The target is a helix-turn-helix domain-containing protein from Acinetobacter: MNFAIDLTNTERRISTAEFALRMNISEKELYGRIKDGRIREPAKDGRKNYWLNSYVLMCITSTDENGQADMSA

The starting binder is a 120-residue nanobody: EVQLVESGGGLVQPGGSLTLSCAASGFTFSDYNMAWYRQAPGKKRELVAGIMTDGSAGYDDSVKGRFTISRDNAKNSVYLQMNSLRAEDTAVYYCARMERYYPLSLFLHWGQGTLVTVSS

This is the structural model for those sequences.
């Protein structure tokens, strides 16, 4: 049985590695976007950076909505 | 029609090693980023490792230096080499195909999973 799971219904903490992977960008590019203010600074749990899944989904939706030649995600 | 079949799970002692495999079919494998997620009892599914179409890999901090993700596009397969296993690595491991384009990028396709148990 194949599964397609809708991630929009699960609030959870998203690591840097998962955020970059879901955006289809390198971690280096992700950090660049944070430095430039295009992506918000992560929250911290001890030494671990994270974002909430709802924020990650907003970033994915905004990047994919353009459909233009310069989509960076 | 998309199918992802995980294998290689089992019972292993702490400090041991396992290699997980994922056989993919029903899509153009080389066009998709792939990942391994895991779910321990009572916890949410979490990313373990991801690998992009160009072979670039990323890892959760908890597995860096112990786990290695790889892919073989000729065999439509993705692998997870797990070394120095710990009790906290006990979970069902799922192979995932990452969707690339909105609105499908809101979803993941998963296999049925393979159980890894790390116990004395």

The site combines target helix residues, including F3, A17, E18, L21, I60 and T61, with loop residues such as N2, E11 and N24. Numbering runs sequentially along each chain, not by an antibody scheme, and residues belong to the binder unless marked as the target's. All structures and binding outcomes here are computed, not measured.

Problem: In the binder's CDR3 loop, R100 has no steady partner and S105 grazes target I60. Does R100K+S105N leave affinity intact?

Solution: Predicted affinity actually increases. K100 also lacks a steady partner, while N105 brushes target R22 and I60. These faint contacts don't explain the gain, and neither replacement can be credited alone. The variant becomes the current lead, the base for further changes.

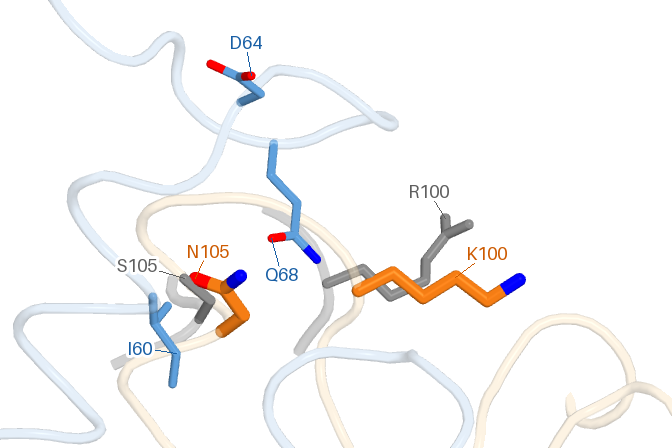
R100K+S105N near target I60, D64 and Q68, with old side chains in gray, new ones in orange and target residues in blue. Throughout, dashed lines are the polar contacts of just the one model drawn; the discussion ignores those that don't recur across predictions.

Problem: L106 in CDR3 rests against target I60. Is L106Y a better binder, a worse one, or equivalent?

Solution: A worse binder, by prediction. Y106 lies against target T61 instead, and E1 loses its hydrogen bond to the backbone of target M1. The larger ring may not fit where leucine sits, so L106 stays.

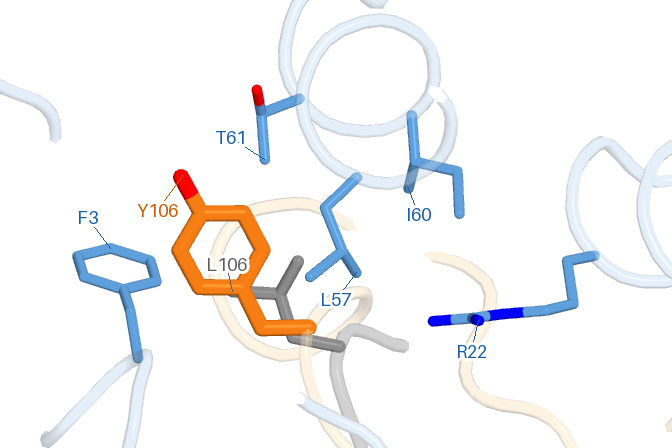
L106Y with target F3, R22, L57, I60 and T61.

Problem: Y102, also in CDR3, leans on target T61. What would you expect from Y102R?

Solution: Expect weaker binding. R102 hydrogen-bonds to the backbone of target I60 and S62, contacts I60 and forms a salt bridge with target D70. These attractive-looking bonds may not repay the cost of drawing a flexible, charged side chain out of water. Y102 is kept.

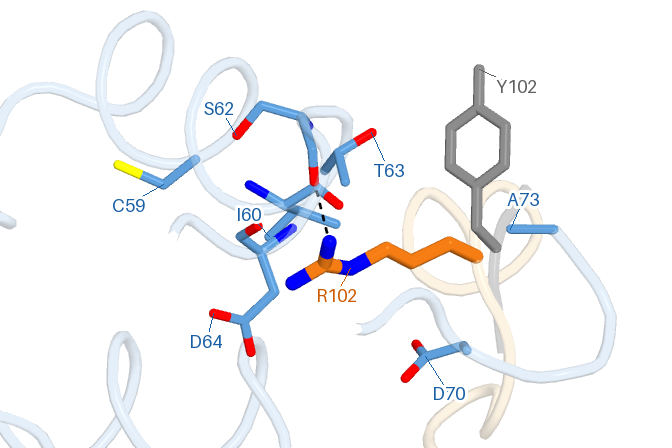
Y102R with target residues including I60, S62, D64 and D70.

Problem: G58 in CDR2 only skims target E27. Does G58L affect how the binder binds?

Solution: It seems to: predicted binding improves. L58 reaches target A17, A20 and E27, while at the binder's N-terminus a V2 backbone hydrogen bond to target N2 replaces E1's bond to target M1. Leucine plausibly covers helix surface that glycine leaves bare. G58L joins the current lead.

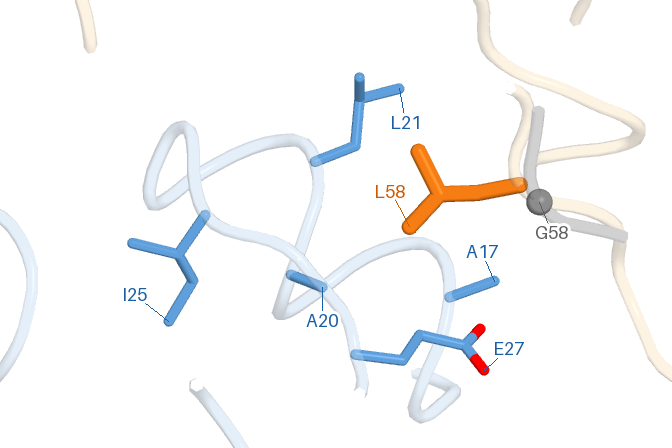
G58L with target A17, A20, L21, I25 and E27.

Problem: N33 in CDR1 hydrogen-bonds to target N24. What is the expected outcome of N33M?

Solution: Greatly diminished binding is predicted. M33 still touches target N24, but the hydrogen bond is gone, and M52 loses its hold on target L21 and N24. The short amide probably both pairs with the target and keeps neighboring side chains seated. N33 stays.

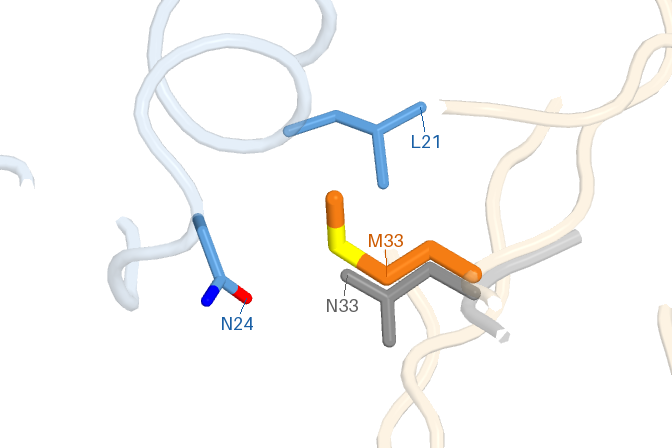
N33M beside target L21 and N24.

Problem: Y59 in CDR2 makes glancing contact with target A17 and E27. Does Y59I leave affinity intact?

Solution: Yes, predicted affinity is about the same. I59 just grazes target A17, and L58 trades target A17 for L21. Position 59 seems too peripheral for its ring to matter. The current lead keeps Y59.

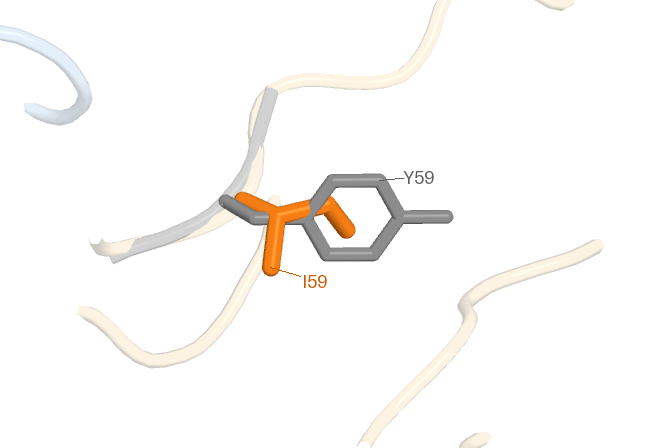
Y59I, with no target residue near enough to be drawn.

Problem: L108 in CDR3 lies against target L7 and shares a backbone hydrogen bond with target I5. Evaluate L108V: better, worse, or equivalent?

Solution: Better, in the prediction. V108 only brushes target N2, F3 and D6, and the backbone bonds to target I5 and L7 disappear, as does V2's to target N2. Meanwhile, F107 settles on target F3. The smaller side chain may let this stretch rearrange favorably, though the contacts alone would hardly suggest a gain. L108V is carried forward.

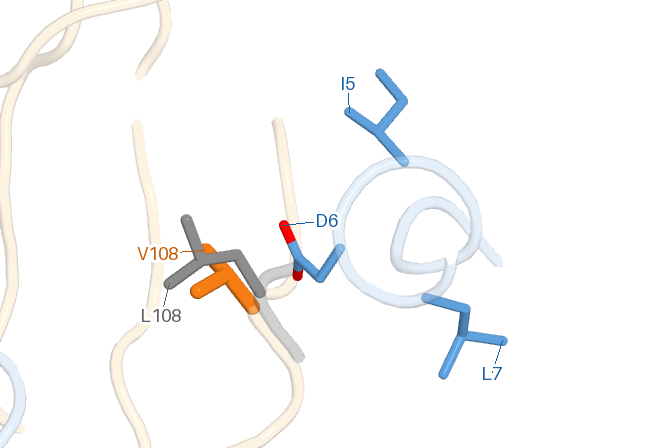
L108V with target I5, D6 and L7.

Problem: M52 in CDR2 spans target L21, N24 and I25, while V108 lightly touches target N2, F3 and D6. What would you expect from M52L+V108D?

Solution: Expect much weaker binding. L52 retains only target N24, D108 finds no steady partner, and the binder shifts, losing the K44 hydrogen bond to the backbone of target E11. Leucine's shorter reach, aspartate's charge or both could be responsible. Neither is kept.

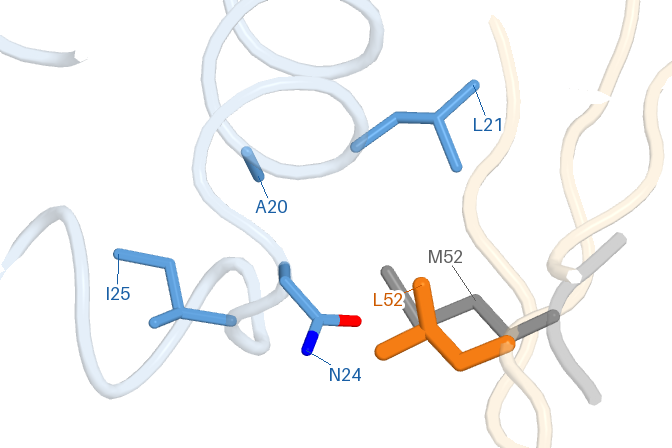
M52L with target A20, L21, N24 and I25.

Problem: L58 now sits against target A17, L21 and E27. Does L58Y affect binding?

Solution: It seems to: modelled binding weakens sharply. Y58 meets target A17, E18 and L21, but the binder moves. Framework residue Y37 loses its hydrogen bond and packing with target E18, and N33 rearranges its hydrogen bonds. The ring is probably too bulky to fit without displacing these anchors, so L58 stays.

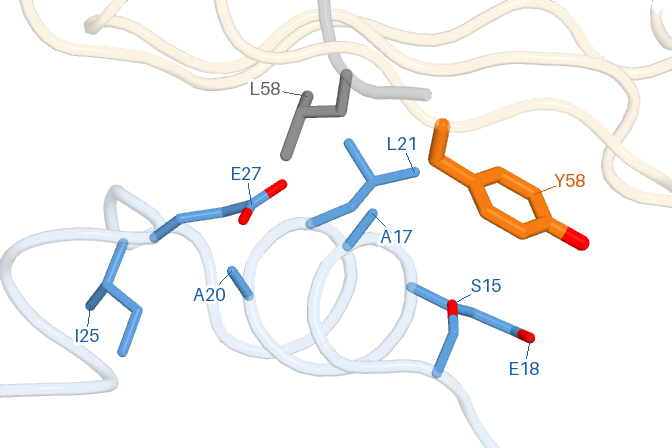
L58Y with target residues including A17, E18, L21 and E27.

Problem: Y102 rests on target T61, and V108 skims target N2, F3 and D6. What is the expected outcome of Y102R+V108L?

Solution: Probably far weaker binding, according to the prediction. The binder cannot be placed reliably on the target, so there are no new contacts to interpret. The result agrees with the separate comparisons favoring Y102 and V108, and both remain.

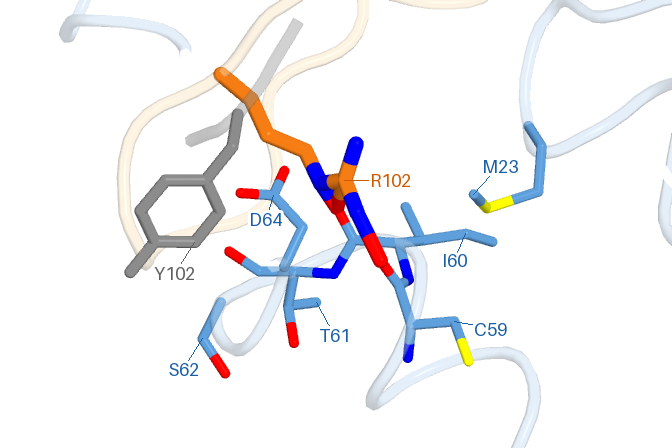
Y102R with target residues including I60, T61, S62 and D64.

Problem: Y59 sits at the fringe of target A17 and E27. Does Y59F leave affinity intact?

Solution: Yes, computed affinity holds. F59 makes the same faint contacts, suggesting that the tyrosine hydroxyl contributes little. The current lead is unchanged.

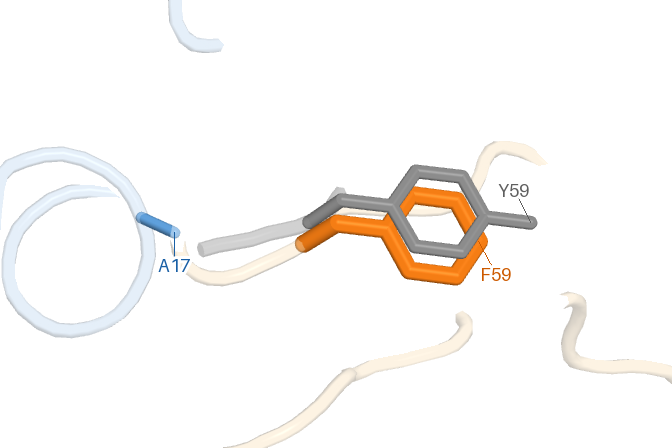
Y59F beside target A17.

Problem: In CDR3, M98 presses on target L21 and H109 on target F3. Is M98E+H109F better, worse, or equivalent?

Solution: A much worse binder is predicted. Neither new residue holds a steady contact, and the binder shifts, with K44, K100 and Y102 losing contacts too. A charge beside hydrophobic target L21 is a plausible cause, but the pair doesn't isolate it. Both replacements are dropped.

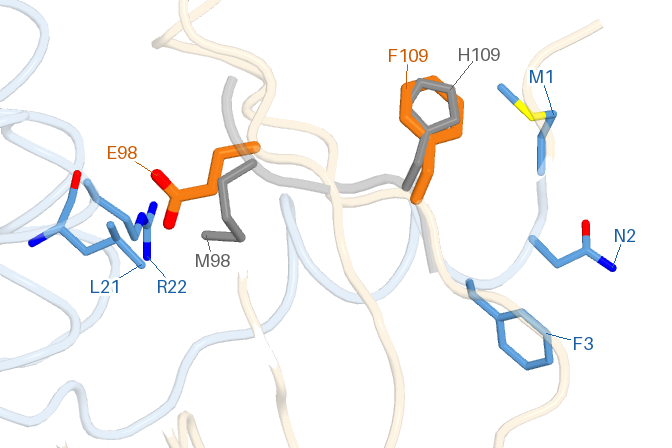
M98E+H109F with target M1, N2, F3, L21 and R22.

Problem: F107 in CDR3 lies against target F3. What would you expect from F107V?

Solution: Expect weaker binding. V107 and H109 contact target A4, and W110 gains a backbone hydrogen bond with target F3, but K44 loses its bond to target E11. Valine likely cannot replace the broad contact between two aromatic residues. F107 stays.

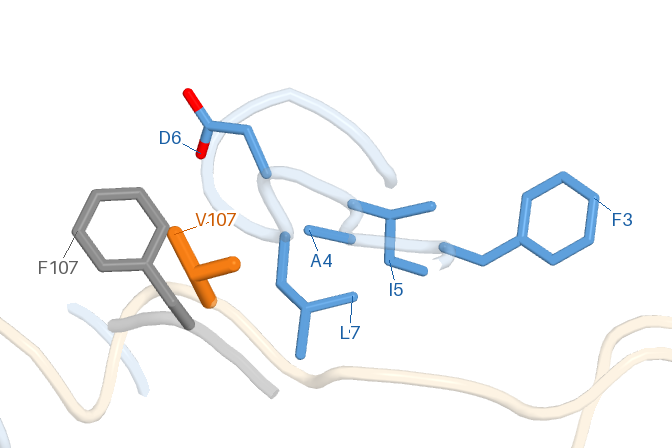
F107V with target F3, A4, I5, D6 and L7.

Problem: N105 only brushes target R22 and I60. Does N105V affect binding?

Solution: It seems to: predicted binding weakens. V105 nestles against target I60 and M71, yet K100 loses its packing with target N24, and F107 with target F3. The new hydrophobic contact may draw CDR3 away from more useful ones. N105 is retained.

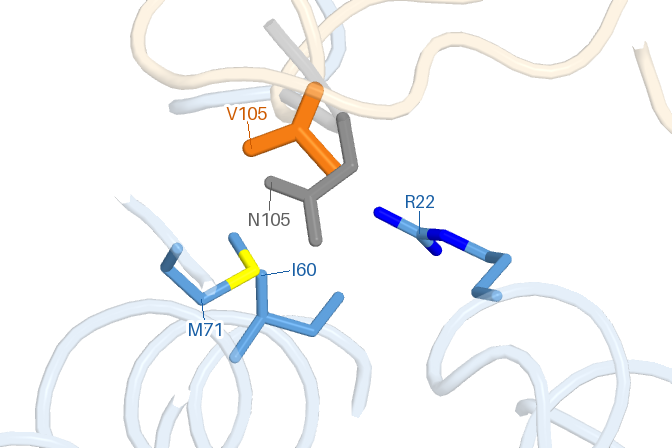
N105V with target R22, I60 and M71.

Problem: In the current lead, K100 lies along target N24. What is the expected outcome of K100N?

Solution: Diminished binding is predicted. N100 scarcely reaches target N24, which suggests that lysine's long side chain is useful for spanning the gap. K100 stays.

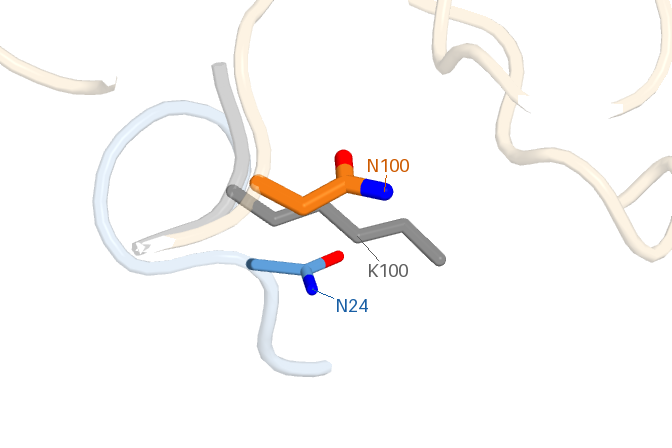
K100N beside target N24.

Problem: N33 hydrogen-bonds to target N24, and L58 covers target A17, L21 and E27. Does N33Q+L58I leave affinity intact?

Solution: No, predicted affinity drops steeply. I58 keeps leucine's partners, but Q33 bonds to the backbone of target L21 instead, and M52 loses target N24 and I25. The longer amide is a reasonable suspect, although isoleucine's different branching cannot be cleared. Neither is carried forward.

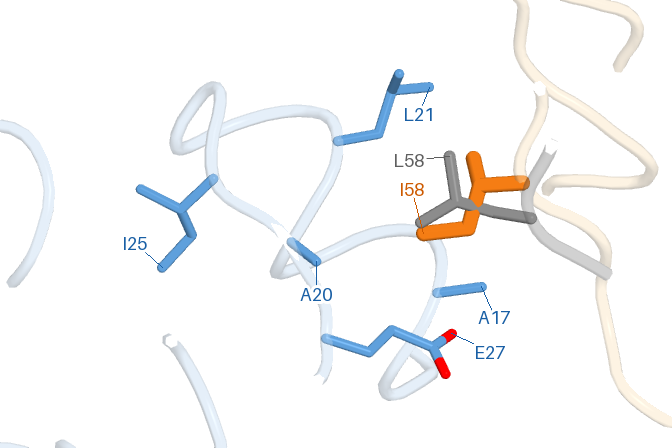
L58I with target A17, A20, L21, I25 and E27.

Problem: N105 has just a light touch on target R22 and I60. Evaluate N105F: better, worse, or equivalent?

Solution: Far worse, as modelled. F105 presses against target I60 and T61, and Y102 reaches target G67. As with valine, K100 comes off target N24 and F107 off target F3, again suggesting that a hydrophobic residue here pulls the loop out of place. N105 stays.

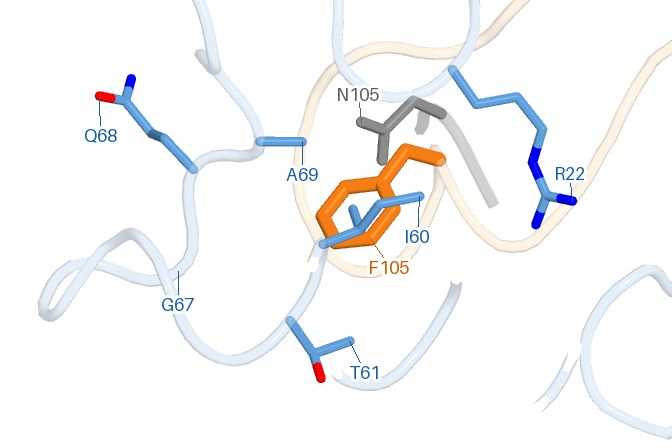
N105F with target residues including R22, I60, T61 and G67.

Problem: H109 rests against target F3. What would you expect from H109V?

Solution: Expect roughly unchanged binding. V109 keeps the contact with target F3, although F107 loses its own. Histidine's ring seems dispensable, and losing that F107 contact is apparently not always costly. The current lead keeps H109.

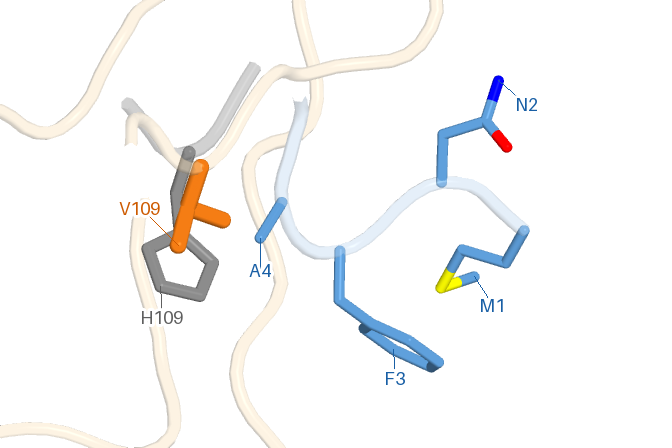
H109V with target M1, N2, F3 and A4.

Problem: L58 contacts target A17, L21 and E27, and Y102 contacts target T61. Does L58F+Y102G affect binding?

Solution: It seems to: predicted binding weakens greatly, and no dependable bound arrangement emerges. A ring at 58 may crowd the helix, as tyrosine seems to, while glycine at 102 removes a side chain and may loosen CDR3. Their effects can't be separated, and neither is kept.

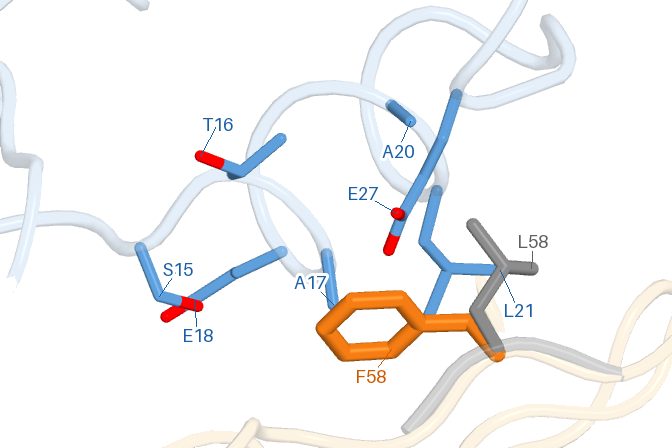
L58F, laid onto the current lead's pose, with target residues including A17, E18, L21 and E27.

The best design overall carries G58L+R100K+S105N+L108V. It is predicted to bind far better than the start, with moderate confidence in its modelled interface.

Its sequence is: EVQLVESGGGLVQPGGSLTLSCAASGFTFSDYNMAWYRQAPGKKRELVAGIMTDGSALYDDSVKGRFTISRDNAKNSVYLQMNSLRAEDTAVYYCARMEKYYPLNLFVHWGQGTLVTVSS

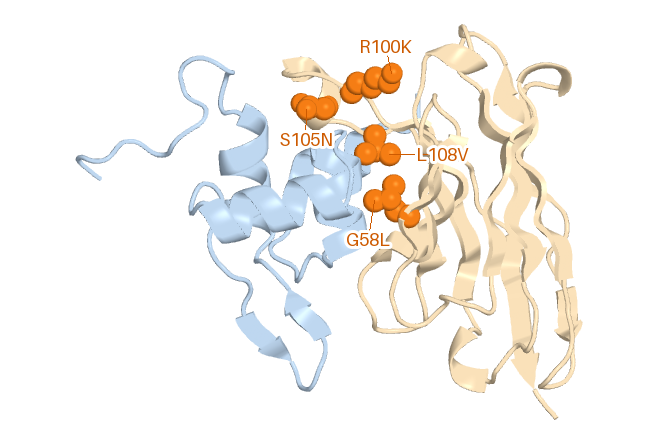
The whole final complex, with the target in pale blue, the binder in pale orange and side chains that differ from the start as orange spheres.

So what does this target want? The predictions favor well-fitted hydrophobic cover over target A17, L21 and I25, supplied by the binder's L47, M52, L58 and M98. The clearest evidence is at 58, where leucine beats both glycine and bulky tyrosine. The case for methionine at 52 and 98 is less direct, since each changes only alongside another replacement.

Around that patch, the favored designs keep their polar anchors: N33 to target N24, Y37 to target E18, and K44 to the backbone of target E11. In CDR3, the predictions prefer a long lysine at 100 reaching target N24, tyrosine at 102 against target T61, and phenylalanine at 107 beside target F3, with framework W110 bonding through its backbone to target N2. They also prefer polar asparagine at 105, leucine over tyrosine at 106, and compact valine at 108. Positions 59 and 109 tolerate the hydrophobic replacements tried singly.

The predictions argue against rings at 58, longer side chains at 33, arginine at 102 and hydrophobic residues at 105, and more tentatively against acids at 98 or 108. Above all, they favor a good fit across the whole interface, since a replacement that adds contacts of its own often fares worse when it unseats others.